# Shaping an antibody Fv against YjcQ

The surface this antibody covers on YjcQ, a protein from Bacillota, is a patchwork of loops, helices and a short stretch of strand, with acidic side chains lying close to hydrophobic ones.

Target sequence: MAKDDYDVVVFRILVYLYAIFKGKQIFDQHIFLKVISKVEEDYLYRVLEMMQSEGLIEGLQFRKAWGGVVILINDLDDISITSDGIHYLLENSRMKKLKDFLSGQTGAIASLIQLVFTVV

Starting Fv: VH: QVQLVQSGAEVKKPGSSVKVSCKASGYTFTDYSISWVRQAPGQGLEYLGYIDPKYGFTNYNDKFKGRVTITADKSTSTAYMELSSLRSEDTAVYYCARGLPRRISRPFDVWGQGTMVTVSS VL: DVVMTQSPLSLPVTLGQPASISCRSSQSRFKRLLSNSLYWFQQRPGQSPRRLIYKGSNRDSGVPDRFSGSGSGTDFTLKISRVEAEDVGVYYCMQSLESPYTFGQGTKLEIK

Modelled complex:
């Protein structure tokens, strides 16, 4: 499974934003970029735009530039997870499979999964 | 008005620990992170890490992993930075600074006055 | 670690003349995000640092409009249109894009 597959990137973004929603983290751009790993900048903006159009996230403002390049007009820290994004993360069958797969790895994503999904 | 007031200067021996305090006033303490930055004499600025005082989440510069501990006491609106296994190169002025508000990335908008820590035999 | 390189390291300026300080990042995959993760600080003699510019070009409250930040990609500039006596101090750029946050080595501005 490639680290830059759309569903993998979506999962990583939603887990980080859900940690922020739960009050386990504050938004920090360098942590965000570390969590999504080896994602190129143009691809990141296309993923974020699609996630927002699907209602999984909100708060970002995009514009198409010359050649169809997606430009973020406001700041990454304006991003929020929506209730639809939370339900998608917790209930979607592909997200559940990614949770199980990535929780078995090491690094930032595995630690973040433990932080978000470990219940007292 | 927003203010960060730090504890006084410290003289320490190599191998010991130091704990510097940073008392916040003039804002809701749990709405912002508190960061720590140091400056060796005649040198530039070096980032150590931060704490989110609402939930106690911390993030450290890996250079200091294992030696730095950042904590916060919500009841006194005070953050602390403890540096262990001190060496002479840890001699510096240690600053606290108000960091990232939730959902706004504008670090280091207010700084404490600094605390000189001298490590000498 | 991302290295932020400032030039010049020492900048003597005549009162009323412009000053320009350069800051270059060693590299980042997120060049457009880097432009919004670039900060400038001023440290007057004997004082704590003070933030002047946040997110590349935005002046903090109370910062005179003679200060301006600009740049893109990996190259950034702080300009002072007319240097005043109170501008003496050391100026630092900083990036918050990648962990850890890193500062430039500083530029000492002096009145000659």
């Amino acid at each position: 499974m490639a680290k830059d597959d759309y569903d993998v990137v979506v999962f990583r973004i939603l887990v980080y934003l859900y940690a922020i929603f739960k009050g386990k983290q504050i938004f920090d751009q360098h942590i965000f970029l570390k969590v999504i790993s080896k994602v190129e900048e143009d691809y990141l903006y296309r993923v974020l735009e699609m996630m927002q159009s699907e209602g999984l996230i909100e708060g970002l403002q995009f514009r198409k530039a010359w050649g169809g390049v997606v430009i973020l007009i406001n700041d990454l820290d304006d991003i929020s997870i929506t209730s639809d994004g939370i339900h998608y993360l917790l209930e979607n069958s592909r997200m559940k499979k990614l949770k199980d797969f990535l929780s078995g790895q090491t690094g930032a994503i595995a630690s973040l999964i433990q932080l978000v999904f470990t219940v007292v | 008005q927003v203010q960060l007031v730090q504890s006084g200067a410290e003289v320490k021996k190599p191998g010991s620990s130091v704990k510097v305090s940073c008392k916040a006033s003039g804002y809701t303490f749990t709405d912002y992170s508190i960061s720590w930055v140091r400056q060796a004499p005649g040198q530039g600025l070096e980032y150590l890490g931060y704490i989110d005082p609402k939930y106690g989440f911390t993030n450290y510069n890996d250079k200091f992993k294992g030696r730095v501990t950042i904590t916060a006491d919500k009841s006194t609106s005070t953050a602390y930075m403890e540096l262990s296994s001190l060496r002479s190169e840890d001699t510096a002025v240690y600053y606290c600074a108000r960091g990232l508000p939730r959902r706004i990335s504008r670090p280091f908008d207010v700084w404490g006055q600094g605390t000189m820590v001298t490590v000498s035999s | 670690d991302v290295v932020m390189t400032q030039s010049p390291l020492s900048l003597p300026v005549t009162l009323g003349q412009p000053a320009s300080i350069s800051c270059r990042s060693s590299q980042s995959r997120f060049k457009r995000l880097l432009s919004n993760s670039l900060y400038w600080f001023q440290q007057r003699p004997g004082q704590s640092p003070r933030r002047l510019i946040y997110k590349g070009s935005n002046r903090d409250s109370g910062v005179p409009d003679r200060f301006s930040g600009s740049g893109s990609g990996t190259d950034f500039t702080l300009k002072i249109s007319r240097v005043e006596a109170e501008d003496v101090g050391v100026y630092y750029c900083m990036q918050s894009l990648e962990s850890p946050y890193t500062f430039g080595q500083g530029t000492k501005l002096e009145i000659k």

Every structure and binding effect described here is computed, and none has been measured. Binder residues carry HC (heavy chain) or LC (light chain), and residues without a chain label belong to YjcQ. Numbering runs sequentially along each chain and follows no antibody scheme. Each round is compared with the current lead, which at first is the starting Fv.

## Around target Q29 and the G23 to D28 loop

Round 1 tries LC R29V/S37D. LC R29 hydrogen bonds to the backbone of target S37, and LC S37 to target Q29. Predicted binding is greatly reduced, so the starting Fv stays. The variant cannot be placed reliably on the target, which leaves its contacts unknown. Removing a positive charge and adding a negative one may suit this acidic surface poorly.

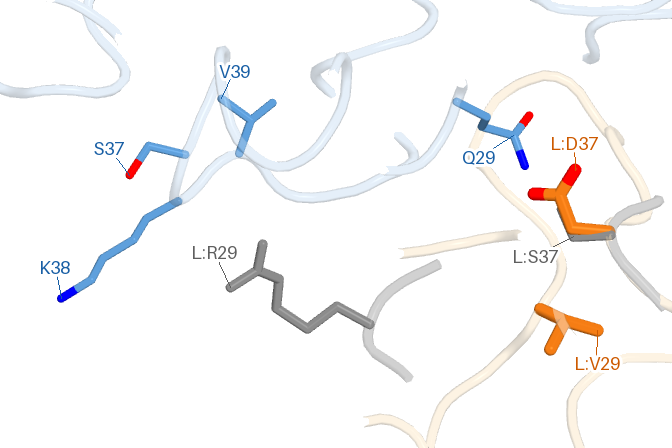
LC R29V/S37D overlaid on the starting pose near target Q29, S37, K38 and V39, with old side chains gray, new ones orange and target residues blue. Dashes in these pictures mark polar contacts in a single prediction; the text counts only contacts that most of the models share.

Round 2 pairs HC Y55L with LC S96H. The tyrosine rests against G23, while the serine only grazes Q29 and H30. The pair ranks better and becomes the current lead. HC L55 now lies against K24 and Q25, and LC H96 just brushes Q29. Leucine may fit this loop more comfortably, but some contacts elsewhere disappear, and neither mutation is tested alone.

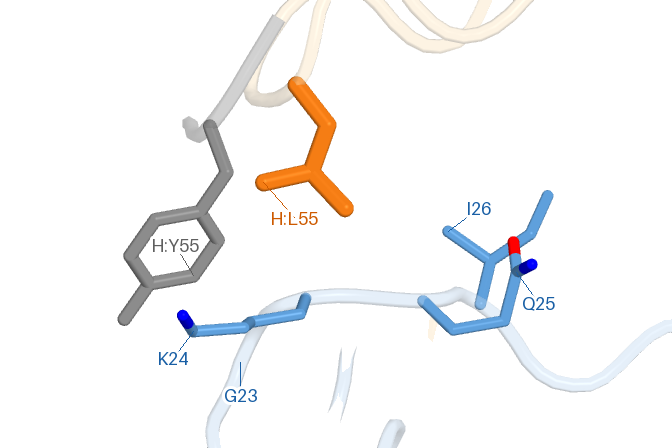
HC Y55L beside target G23, K24, Q25 and I26.

Round 3 introduces HC F57Q and LC N36L/S37N. In the current lead, HC F57 sits against I26 and I31, LC N36 hydrogen bonds to D75, and LC S37 to Q29. Predicted binding is improved, and all three mutations are carried forward.

HC Q57 contacts Q25 and hydrogen bonds to the I26 backbone. LC L36 meets L72, LC N37 keeps the bond to Q29, and HC R103 gains salt bridges to D77 and D78. Matching an amide to exposed backbone and a leucine to a hydrophobic neighbor could both help, though their shares cannot be separated.

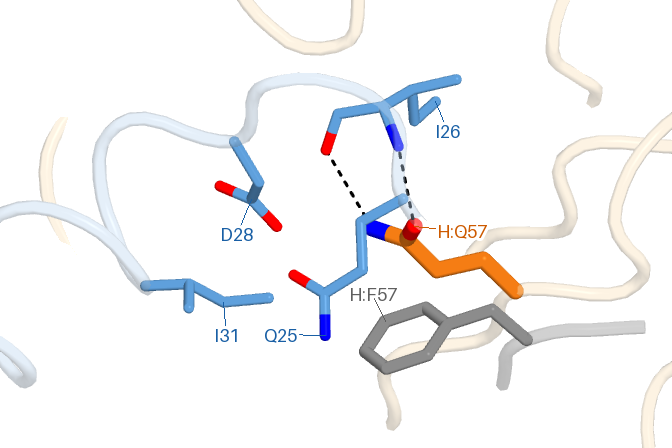
HC F57Q with target Q25, I26, D28 and I31.

## The E41 helix and the contacts around I26

Round 4 tests HC R102M/LC F30I. The arginine hardly reaches I26, whereas the phenylalanine leans on target L33 and E41. This variant comes out far behind in the prediction and is dropped. Both new residues keep the same partners, so the contacts do not explain the loss. Possibly a branched isoleucine cannot fill the space of a flat ring.

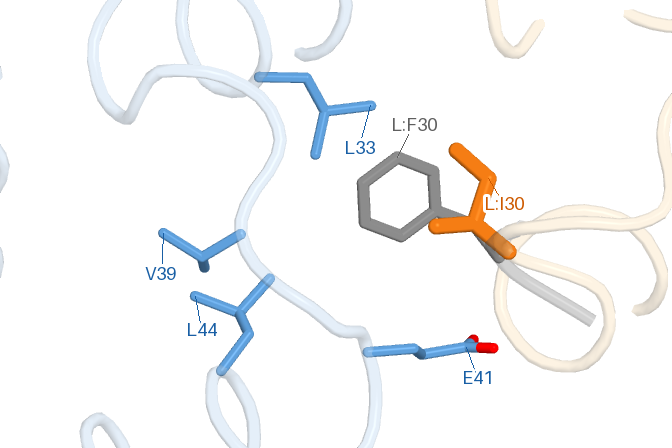
LC F30I among target L33, V39, E41 and L44.

In round 5 the mutations are HC I104S/LC R32Y. HC I104 covers I26 and D28. LC R32 forms salt bridges to E41 and D42, lies along E41, Y45 and V69, and hydrogen bonds to the V70 backbone, while its own backbone bonds to E41. The change is predicted to destabilize the complex and is not kept.

Tyrosine retains the backbone bond to E41 and touches Y45 and I71, but the salt bridges and V70 bond are gone. HC S104 merely skims D77. Lost charge pairing and lost hydrophobic cover are both plausible causes.

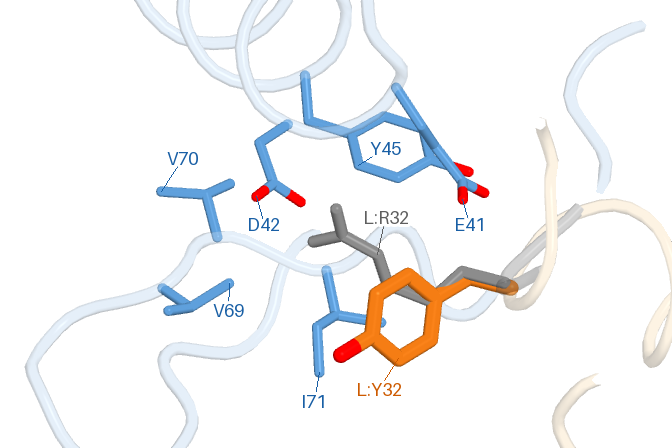
LC R32Y facing target E41, D42, Y45 and V69 to I71.

Round 6 makes HC D52F/S105T, replacing an aspartate that lies against I26 and a serine that hydrogen bonds to D77. Predicted binding is essentially unchanged, and the current lead stays. HC F52 still contacts I26, but HC T105 finds no lasting partner, and HC R103 loses its bridge to D77. A better hydrophobic match might be offsetting those losses, or both mutations may matter little.

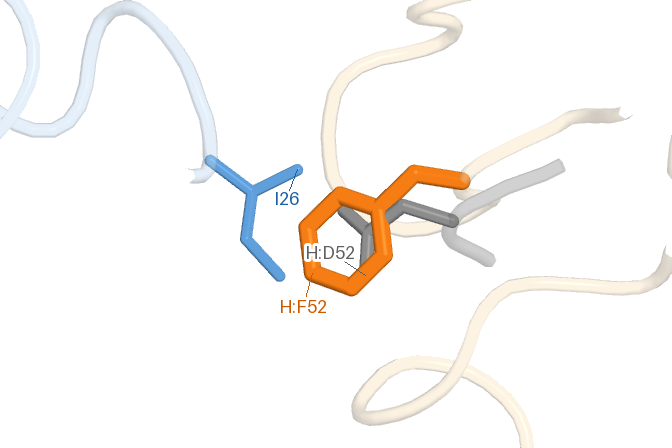
HC D52F next to target I26.

Round 7 combines HC Q57I with LC L33N. The glutamine contacts Q25 and bonds to the I26 backbone. The leucine nestles against Y45 and L76, with its backbone bonded to E41. The combination ranks far worse and is discarded. No dependable model of the complex emerges, so any reason is tentative: isoleucine cannot make a side-chain hydrogen bond, and asparagine is a poor match for a hydrophobic patch.

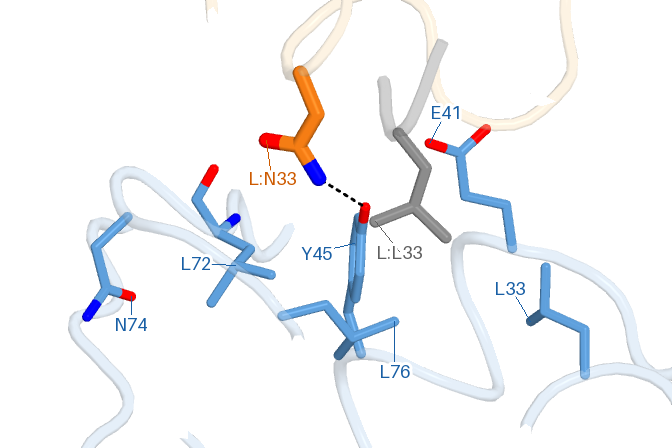
LC L33N with target L33, E41, Y45, L72, N74 and L76.

Round 8 brings in LC K31F/Y101E. LC K31 bonds to E41 through its backbone, and LC Y101 hydrogen bonds to D28. Together they are predicted to be very harmful, and neither is kept. LC F31 preserves the backbone bond, while LC E101 touches H30 and no longer bonds to D28. The HC R106 bridge to D75 and the LC L36 contact with L72 also go. Glutamate near D28 may be repelled, and losing the lysine makes the binder less positive still.

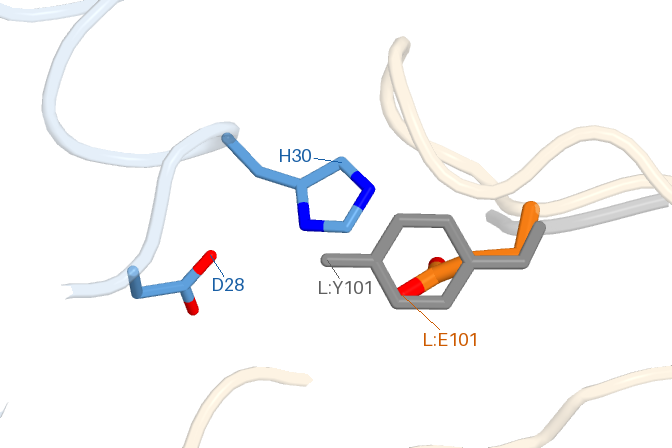
LC Y101E near target D28 and H30.

Round 9 applies HC Q57V/LC R32T, changing the glutamine at Q25 and I26 and the arginine that spans E41, D42, Y45, V69 and V70. Predicted binding is reduced, leaving the current lead in place. Valine scarcely reaches the loop. Threonine keeps the backbone bond to E41 and touches Y45, but forms no salt bridges. As in round 5, an uncharged residue seems to do only part of the arginine's job, although the lost bond to I26 could also contribute.

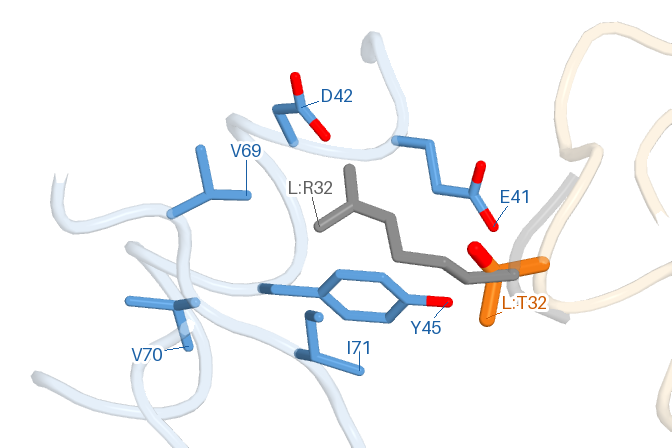
LC R32T opposite target E41, D42, Y45 and V69 to I71.

## CDR-H2, CDR-H3 and their light-chain neighbors

Round 10 tries HC R102N/LC N37S. HC R102 only brushes I26, and LC N37 hydrogen bonds to Q29. The pair is predicted to be harmless but brings no gain, so it is not adopted. The restored serine also bonds to Q29, and HC N102 grazes F27. Either small polar residue apparently serves at LC 37. Tolerance at HC 102 also casts suspicion on LC F30I in round 4, without proving it responsible.

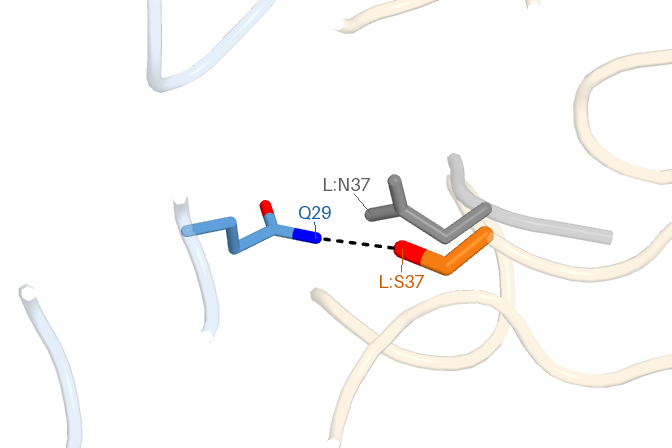
LC N37S beside target Q29.

Round 11 tests HC D52F/L100S. The aspartate contacts I26, and the leucine has no consistent target partner in the current lead. This variant comes out ahead in the prediction and takes over as the current lead. HC F52 sits on I26, now joined by HC L55, while HC S100 still has no regular partner and LC Y101 loses its bond to D28.

Phenylalanine is a sensible neighbor for isoleucine, yet round 6 includes it without a net gain. Either HC S105T masks a benefit there, or HC L100S helps indirectly here, perhaps through loop shape.

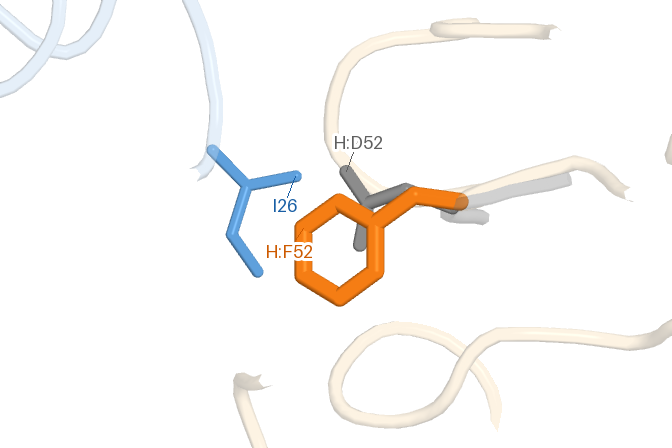
HC D52F against target I26.

Round 12 makes HC Y50N/R102I and LC R29Y. HC Y50 both touches and hydrogen bonds to D28. The arginines make only glancing contact, HC R102 with I26 and LC R29 with target S37 to V39 and E41. The result ranks worse and is set aside. HC I102 gains packing with I26 and LC Y29 with K38, but HC N50 lets go of D28, and HC R103 loses its bridges to D75 and D78. The added packing probably fails to repay those polar losses.

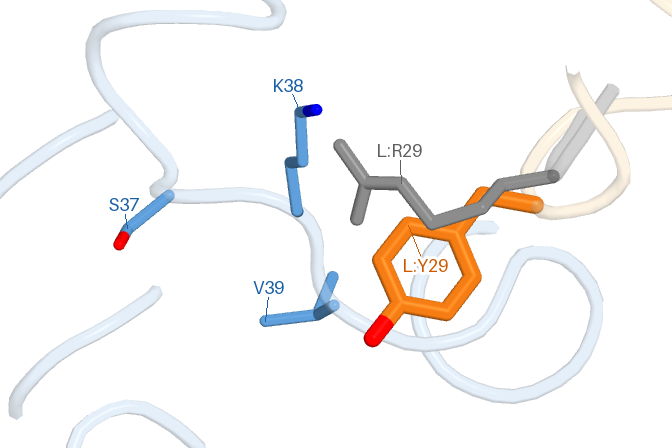
LC R29Y alongside target S37, K38 and V39.

## The light chain at D75, H30 and Y45

Round 13 introduces LC K55Q/Y101N. The lysine forms a salt bridge to D75, while the tyrosine now barely reaches D28 and H30. The variant comes out about level in the prediction, and the current lead is retained. LC Q55 hydrogen bonds to D75, LC N101 to H30, and HC N59 picks up D28. These new bonds may compensate for the salt bridge. Compared with round 8, this suggests that LC 101 accepts a neutral amide more readily than an acid, though the accompanying mutations and backgrounds differ.

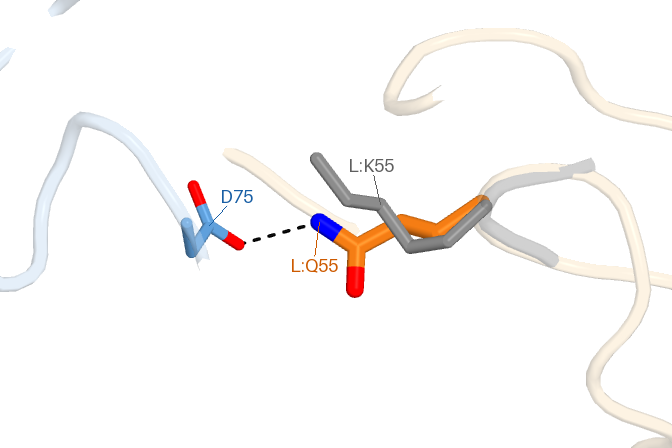
LC K55Q next to target D75.

Round 14 tests LC R32L/L33K/S99T. LC R32 bridges to E41 and D42, LC L33 lies against Y45 and L76, and both bond to E41 through their backbones. LC S99 touches H30 and makes a backbone hydrogen bond to it. The set is predicted to destabilize the complex severely and is rejected.

All of those backbone bonds vanish. LC L32 only rests on E41, LC K33 contacts Y45 and bonds to the N74 backbone, and LC T99 still touches H30. Shifting the positive charge along by one residue probably mismatches both the acidic site and the hydrophobic one beside it.

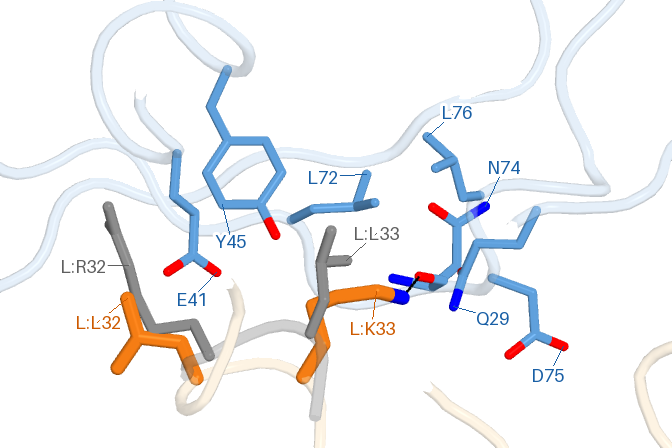
LC R32L/L33K with target Q29, E41, Y45, L72 and N74 to L76.

## The interface as a whole

The best design overall comes from round 11 and ranks far better than the starting Fv, with a confidently predicted interface. It carries HC D52F/Y55L/F57Q/L100S and LC N36L/S37N/S96H.

Final Fv: VH: QVQLVQSGAEVKKPGSSVKVSCKASGYTFTDYSISWVRQAPGQGLEYLGYIFPKLGQTNYNDKFKGRVTITADKSTSTAYMELSSLRSEDTAVYYCARGSPRRISRPFDVWGQGTMVTVSS VL: DVVMTQSPLSLPVTLGQPASISCRSSQSRFKRLLSLNLYWFQQRPGQSPRRLIYKGSNRDSGVPDRFSGSGSGTDFTLKISRVEAEDVGVYYCMQHLESPYTFGQGTKLEIK

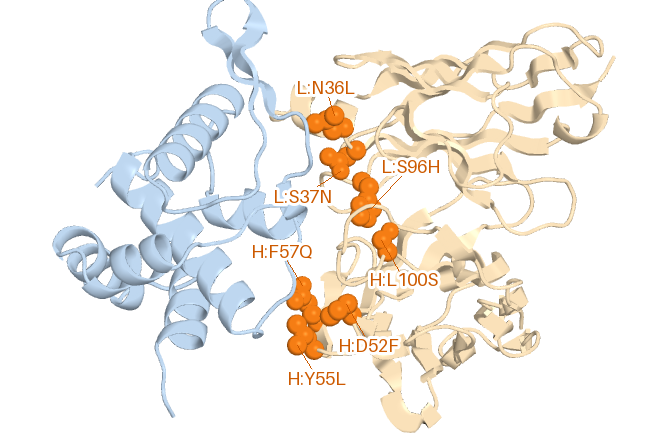
The final complex, with YjcQ pale blue, the binder pale orange and side chains that differ from the start as orange spheres.

Because mutations always come in groups here, preferences at single positions are inferences. In CDR-L1, the predictions favor an aromatic at LC 30, arginine at LC 32 for E41 and D42, and leucine at LC 33 for Y45 and L76, with the loop backbone bonded to E41. Around I26 they favor hydrophobic residues at HC 52, 55 and 104, glutamine at HC 57 to reach the target backbone, and tyrosine at HC 50 for D28. HC R103 and HC R106 supply positive charge to the patch formed by D75, D77 and D78.

Neutral polar residues appear acceptable at LC 37, 55 and 101 and at HC 102. The predictions argue against adding acids near D28 and Q29, removing the charge at LC 32, putting polar side chains against Y45 and L76, or trading established hydrogen bonds for extra packing at the rim.